Client: The target is human intraflagellar transport protein 27 homolog: MVKLAAKCILAGDPAVGKTALAQIFRSDGAHFQKSYTLTTGMDLVVKTVPVPDTGDSVELFIFDSAGKELFSEMLDKLWESPNVLCLVYDVTNEESFNNCSKWLEKARSQAPGISLPGVLVGNKTDLAGRRAVDSAEARAWALGQGLECFETSVKEMENFEAPFHCLAKQFHQLYREKVEVFRALA
The starting nanobody is: EVQLVESGGGLVQPGGSLTLSCAASGFTFSDVNMAWYRQAPGKKRELVAYIFDYGYTIYMKSVKGRFTISRDNAKNSVYLQMNSLRAEDTAVYYCAAIDTDRGLEYWGQGTLVTVSS

Predicted starting complex, target first:
Amino acid sequence: MVKLAAKCILAGDPAVGKTALAQIFRSDGAHFQKSYTLTTGMDLVVKTVPVPDTGDSVELFIFDSAGKELFSEMLDKLWESPNVLCLVYDVTNEESFNNCSKWLEKARSQAPGISLPGVLVGNKTDLAGRRAVDSAEARAWALGQGLECFETSVKEMENFEAPFHCLAKQFHQLYREKVEVFRALA
Amino acid sequence: EVQLVESGGGLVQPGGSLTLSCAASGFTFSDVNMAWYRQAPGKKRELVAYIFDYGYTIYMKSVKGRFTISRDNAKNSVYLQMNSLRAEDTAVYYCAAIDTDRGLEYWGQGTLVTVSS
């Protein structure tokens, strides 16, 4: 029974709802406790996620870009040596989707020579009448980048858990593969 | 083996101060991020302060400006300076070593802080 620790970068344009997504995940849909996201300009959300059928868990340390410039030295330090990536855009805002390539490149630059597993999350599906980003287009882009793809609505509290559970499973799989390599070498 | 030993807890009046210390061994301290967590009676354990191996710090909203986390890599130690203590700060405080490169975390046994008049 192992409890792992994973550094998660939460990336995306301002106002796509990435901070609110992390907060609602932290609270399991309740709005009572917002422990870190309102006080510092630096958002850290910490939550333990069970990995089904293993008895293991992953504590995700979710670091938000929270108003920081893409190329700031502060973001570089905050995002150093990531384990997993949560990349968020707004389904009603094509520019936020188009900017995902820049956020992805930035996050990957902090993990040179290492595959950085991740998810792409299209938020604000409750605004379907204003959809500007085709779901199939986003899924195709995510596939080409090696990312799992999800759509969420923080307002409707829909599917907010799935991206983070996926990240925990991806990280746990990397841990398992590393353990198997060490056993084979012994 | 990895060991984290907290000290410095105790009884203090509201508005008072305490310094918690955590001595670490069994790993390369300078390569690992450190944190303080706390658990009040009947509550879930929560992160209080986090310090990166290179010294950058992050604080829980309710303690920012009152608490300061620091580390001394030469002494393999992490500290929590707690000022302007309030009754709601009463908890068992835990030192933790967070090694995301290896995907592991380690915990001390905790030290009790009681803020009461």
Where do they meet?

Consultant: On a site built mainly from target strands and a helix. Numbering each chain sequentially, the binder's CDR2 covers a hydrophobic patch of target L44, F61, F63, M74 and L78, while CDR3 lies along the target's N-terminal strand, around K3, A5 and K7. All structures and binding effects here come from computation, not measurement.

Client: If the first round makes F52Y in the binder, would you call the result stronger or weaker?

Consultant: Weaker, by prediction. In CDR2, F52 rests against target F63 and L78. With tyrosine, the binder has no reliable placement, so I can only infer that the added hydroxyl suits this greasy spot poorly. We keep F52.

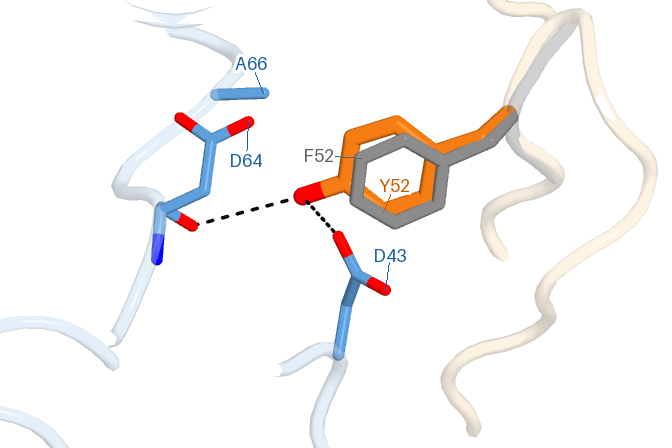
F52Y near target D43, D64 and A66, with the old binder laid onto the new pose, the old side chain gray, the new one orange and target residues blue. The close-ups each come from a single predicted structure, whose polar contacts are dashed; some don't hold up in repeat predictions, and the text doesn't count them.

Client: Is Y54K a neutral change as far as binding goes?

Consultant: No, it's predicted to be detrimental. Y54 leans on target K77 and hydrogen-bonds to its backbone, whereas the lysine variant's position is uncertain. Trading a ring for a positive charge beside another lysine may be the problem. The starting design stands.

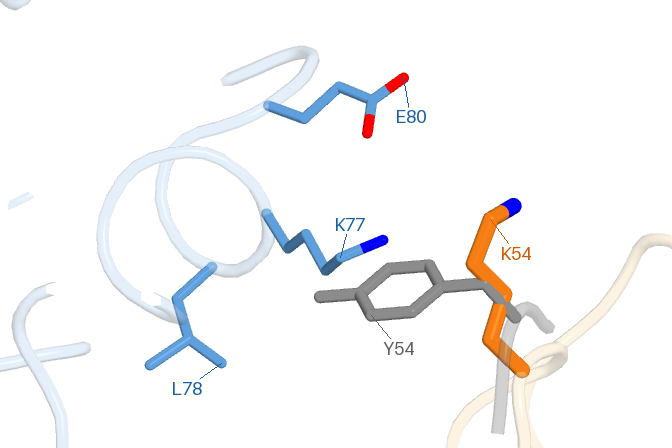
Y54K with target K77, L78 and E80.

Client: Rate D31S+N33D+E105M: helps, hurts, or neutral?

Consultant: Helps, as modelled. CDR1 positions 31 and 33 make no lasting contact before or after. In CDR3, E105 forms a salt bridge with target K3 but sits near the like-charged target E59. Methionine keeps the packing on target K3, A5 and E59 without that repulsion, a plausible explanation, though no substitution is tested alone. Despite lost contacts with target Y36 and F63, this becomes the best design so far.

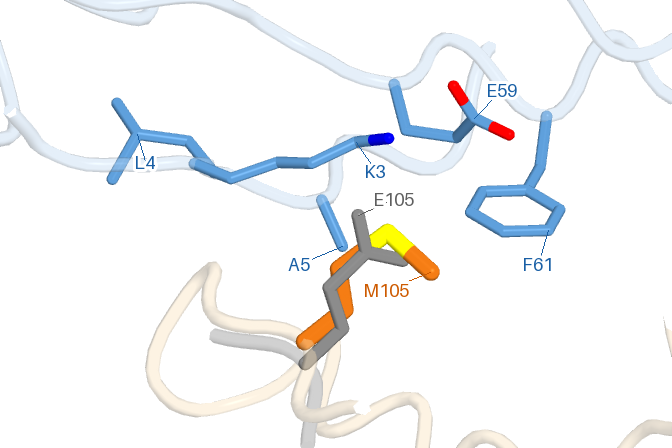
E105M with target K3, A5, E59 and F61.

Client: Would adding Y56K give a stronger or weaker binder?

Consultant: Much stronger, in the prediction. Y56 lies against target L78 at this stage, while lysine finds no steady partner. The contacts don't explain the gain, but K56 is carried forward.

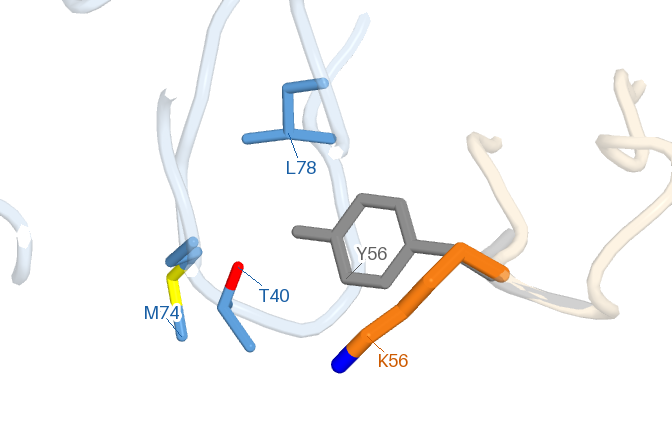
Y56K with target T40, M74 and L78.

Client: Is F52N+Y54R+K56F neutral for binding?

Consultant: No, it's computed to be very detrimental, and is dropped. N52 hydrogen-bonds to the backbone of target K77, R54 leaves that residue for a salt bridge with target E80, and F56 gains packing that includes target M74 and L78. However, F52's hydrophobic contacts go, as does M105's backbone bond to target K3. Those losses may outweigh the gains.

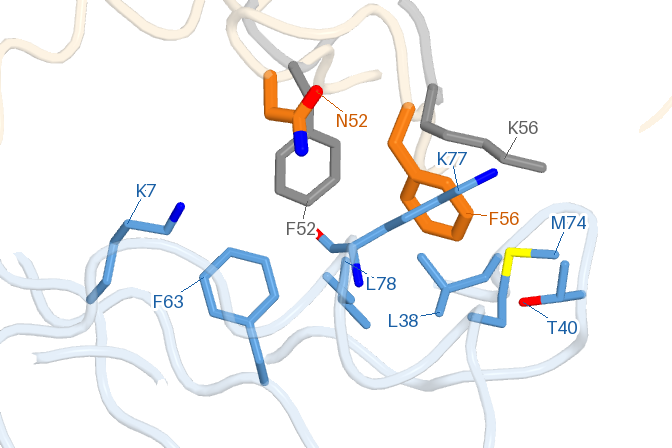
K56F and F52N with target F63, M74, K77 and L78.

Client: Does T100V+D101E+M105D help, hurt, or do neither?

Consultant: It hurts predicted binding badly. Beforehand, T100 and D101 make backbone hydrogen bonds with target N83 and K178, and M105 lies across target K3, A5, E59 and F61. Afterwards, no dependable arrangement emerges. Aspartate near target E59 is one suspect, and none of the three is kept.

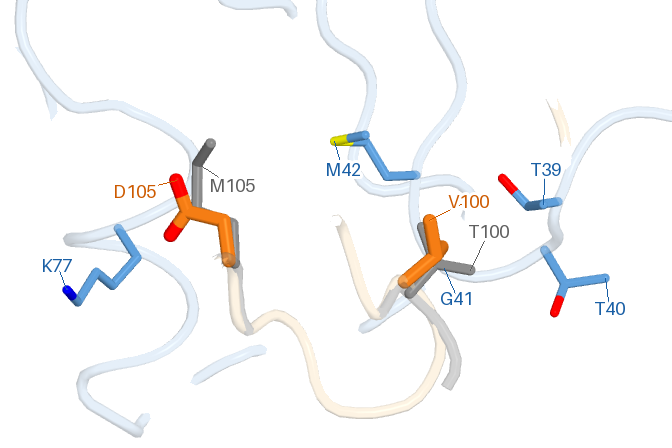
T100V and M105D, the old binder laid onto the new pose, with target T39, T40, M42 and K77.

Client: With F52Y+D101E+M105D, is the binder stronger or weaker?

Consultant: Far weaker, as computed, so it is set aside. The complex is too uncertain to show new contacts. The set alters both F52's packing on the hydrophobic patch and M105's on the strands, and F52Y is already unfavorable alone.

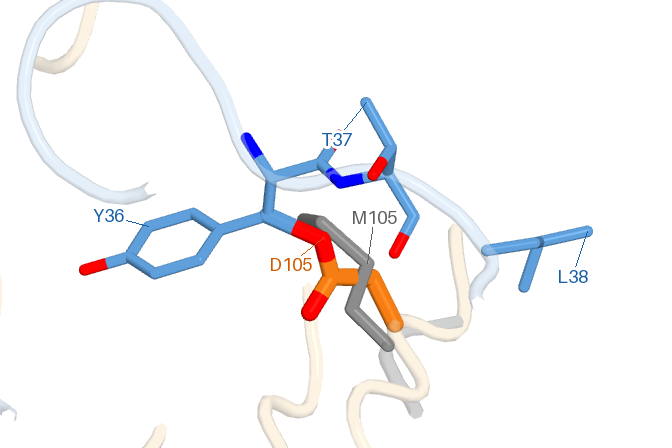
M105D, the old binder laid onto the new pose, with target Y36, T37 and L38.

Client: Is F52N+T100V+M105D a neutral change?

Consultant: No, it's expected to be highly detrimental, and we leave it. Two hydrophobic contact residues become short and polar, and T100, which touches target K7, loses its hydroxyl. The binder can't be placed with confidence, nor can the blame be divided.

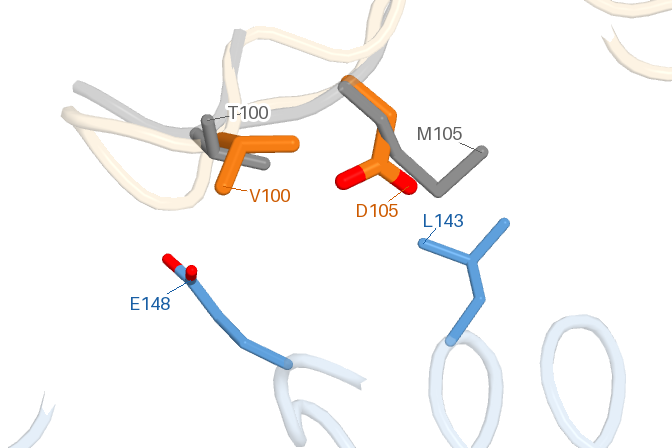
M105D and T100V, the old binder laid onto the new pose, with target L143 and E148.

Client: How do you rate D101L: helps, hurts, or neutral?

Consultant: Neutral, by prediction. D101's backbone hydrogen bond with target K178 gives way to a glancing touch on target S81, suggesting that this position contributes little. The best design so far keeps D101.

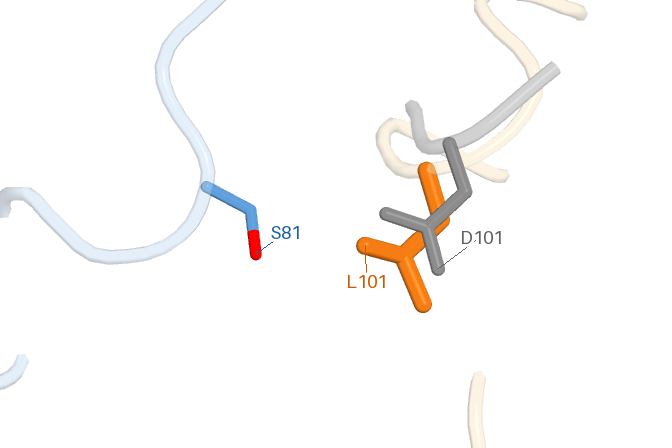
D101L with target S81.

Client: If F52L+K56Y+D101L were made, would the result be stronger or weaker?

Consultant: Stronger, as modelled. L52 holds on to target L78 but gives up target F63. Y56 packs against target M74 and L78 and hydrogen-bonds to target D43, while Y54 gains a bond to the backbone of target L78. L101 only grazes target S81 and is neutral alone, so the CDR2 pair probably matters more; perhaps a smaller residue at 52 lets the nearby rings settle. This is now the best design so far.

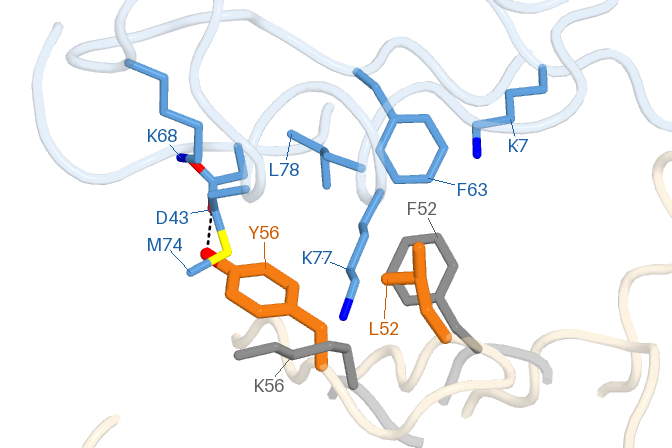
F52L and K56Y with target D43, F63, M74 and L78.

Client: Is L52Y+L101D+M105L neutral as far as binding goes?

Consultant: No, the predicted loss is large, so it isn't adopted. Y52 reaches target F63 and bonds to the backbone of target L78, but the hydrogen bonds from Y54, Y56 and T100 disappear. D101 merely brushes target K178. L105 keeps the backbone bond to target K3 yet loses target A5 and F61, perhaps because branched leucine lacks methionine's reach.

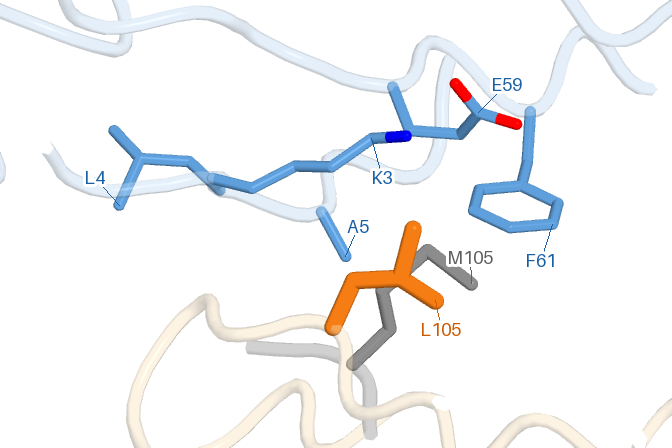
M105L with target K3, A5, E59 and F61.

Client: Rate S31D+L52N+M105D: helpful, harmful, or neutral?

Consultant: Very harmful, by computation, and also discarded. S31 has no stable contact to lose, but L52 sits on target L78 and M105 on the strands. Short polar replacements probably cover those surfaces poorly, though there is no trustworthy structure to confirm it.

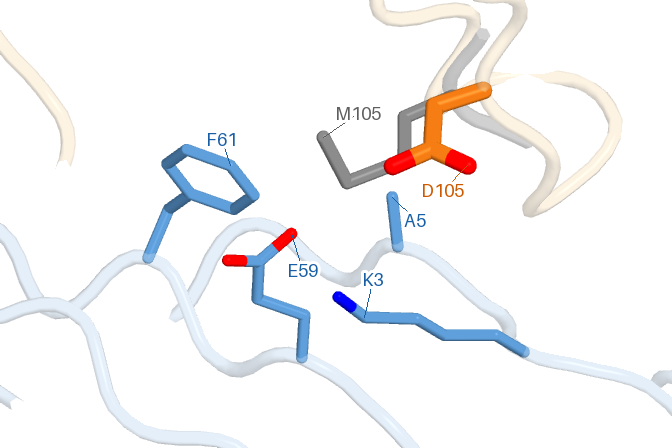
M105D with target K3, A5, E59 and F61.

Client: Would Y56F make a stronger or weaker binder?

Consultant: Neither; predicted binding is comparable to before. Phenylalanine loses the hydrogen bond to target D43 but still covers target M74 and L78. Elsewhere, Y37 picks up target F61, and R102 and L104 meet target F182. The hydroxyl seems dispensable, but with no clear gain, Y56 stays.

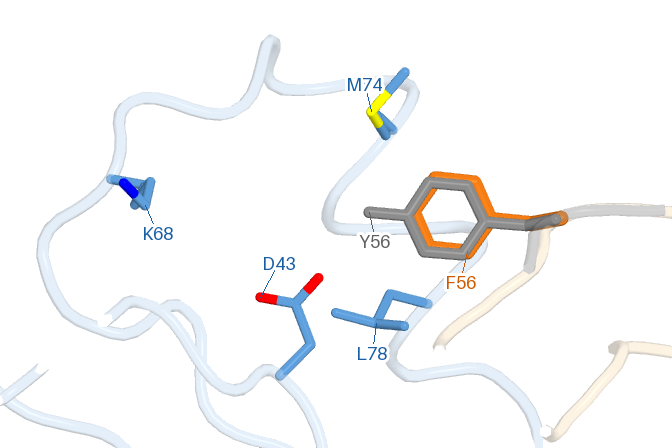
Y56F with target D43, K68, M74 and L78.

Client: Is Y54E+Y56N+M105Y a neutral round?

Consultant: No, it's modelled as strongly detrimental. The binder shifts, E54 scarcely reaches target K77, and N56 retains only target M74. Y105 keeps the side-chain packing and hydrogen-bonds to target E59, but the backbone bond to target K3 goes, along with Y37's bond to target E59. Removing both CDR2 rings may be costly. We keep none of it.

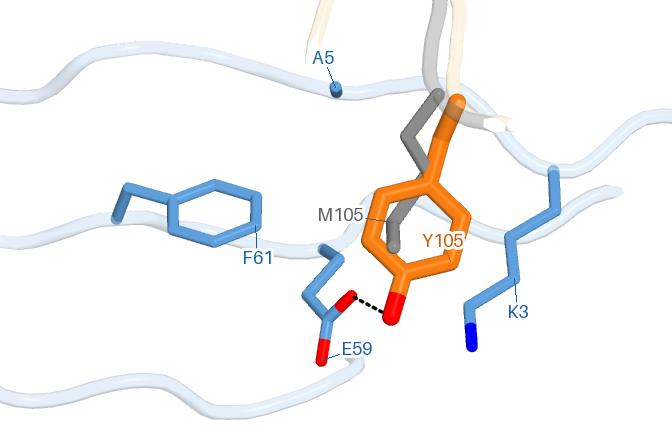
M105Y with target K3, A5, E59 and F61.

Client: Does Y56E+L104M+M105E help, hurt, or change little?

Consultant: It hurts greatly, in the prediction, and is rejected. The binder moves, and E56 trades the tyrosine's contacts for target M42. Where L104 nestles against target V2 and L4, methionine just skims target A5. E105 loses the backbone bond to target K3 and returns a negative charge beside target E59. Any of these could contribute.

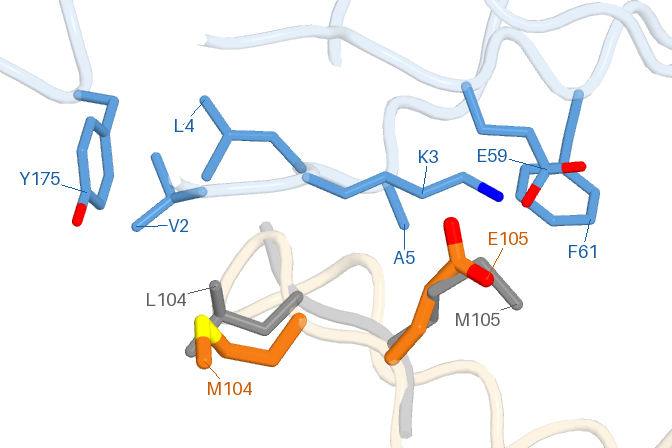
M105E and L104M with target V2, K3, L4, A5 and E59.

Client: With L104K alone, would you call the binder stronger or weaker?

Consultant: Much weaker, as predicted. Leucine's packing on target V2 and L4 becomes faint contact with target L4, A5 and Y175. The neighbors loosen too: M105 and W107 lose their backbone bonds to target K3 and M1, and Y106 leaves target V2. Framework gains at target Y36 and L38 don't compensate. L104 appears to anchor this strand pairing, and it stays.

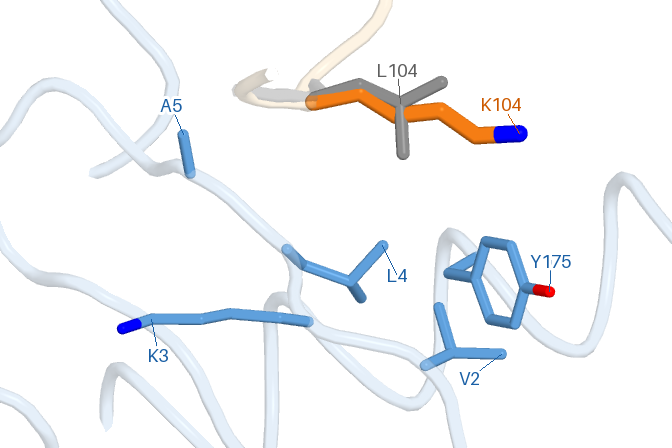
L104K with target V2, L4, A5 and Y175.

Client: Rate Y54K+T57P+M105I: helps, hurts, or neutral?

Consultant: Hurts, by a wide computed margin. In a shifted complex, K54 swaps the tyrosine's contacts for a light touch on target E80. Position 57, previously without a partner, hardly meets target T39, and proline may strain the backbone. I105 keeps only its packing on target K3. Their effects can't be separated, and the set is dropped.

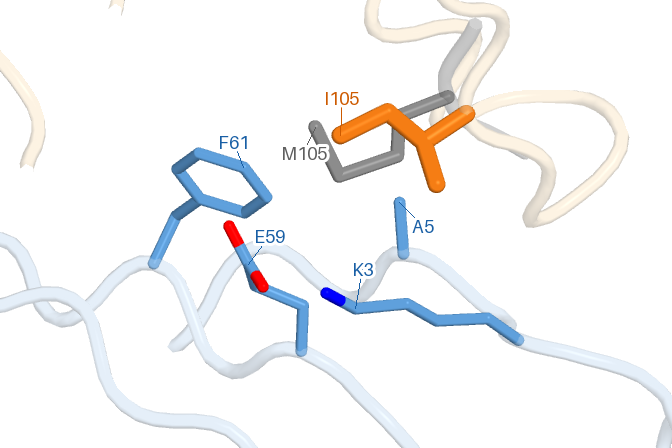
M105I with target K3, A5, E59 and F61.

Client: Which design is best overall?

Consultant: The one from round ten, carrying D31S+N33D+F52L+D101L+E105M. It is predicted to bind far better than the start, with a confidently modelled interface: EVQLVESGGGLVQPGGSLTLSCAASGFTFSSVDMAWYRQAPGKKRELVAYILDYGYTIYMKSVKGRFTISRDNAKNSVYLQMNSLRAEDTAVYYCAAIDTLRGLMYWGQGTLVTVSS

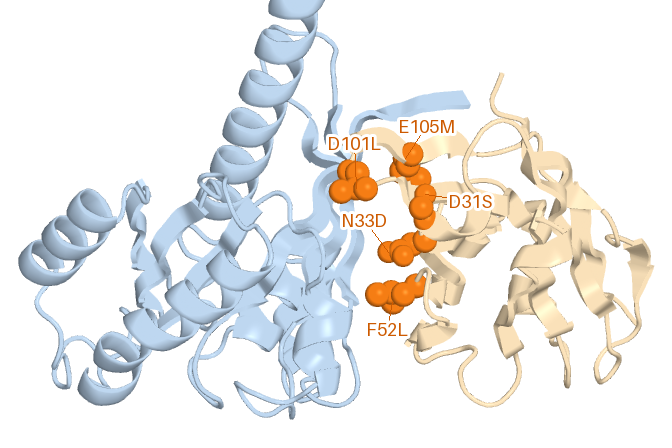
The whole final complex, with the target pale blue, the binder pale orange and side chains that differ from the start as orange spheres.

Client: What does this target want from a binder?

Consultant: The predictions favor two largely hydrophobic grips. In one, binder G103, M105 and W107 pair backbone to backbone with target A5, K3 and M1. Leucine suits position 104, and long, flexible, uncharged methionine suits 105, although alternatives at 105 appear only alongside other substitutions.

In the other, binder Y50, I58 and I98 cover target L44, F61 and F63, while positions 52, 54 and 56 meet the helix. The favored combination is leucine at 52, tyrosine at 54, and tyrosine or phenylalanine at 56, though lysine at 56 does well alongside F52. Binder Y37 and T100 add hydrogen bonds to target E59 and N83, and position 101 accepts aspartate or leucine.

The predictions argue most directly against tyrosine at 52 and lysine at 54 or 104. Combined substitutions also suggest avoiding asparagine at 52 and an acidic side chain at 105, next to target E59.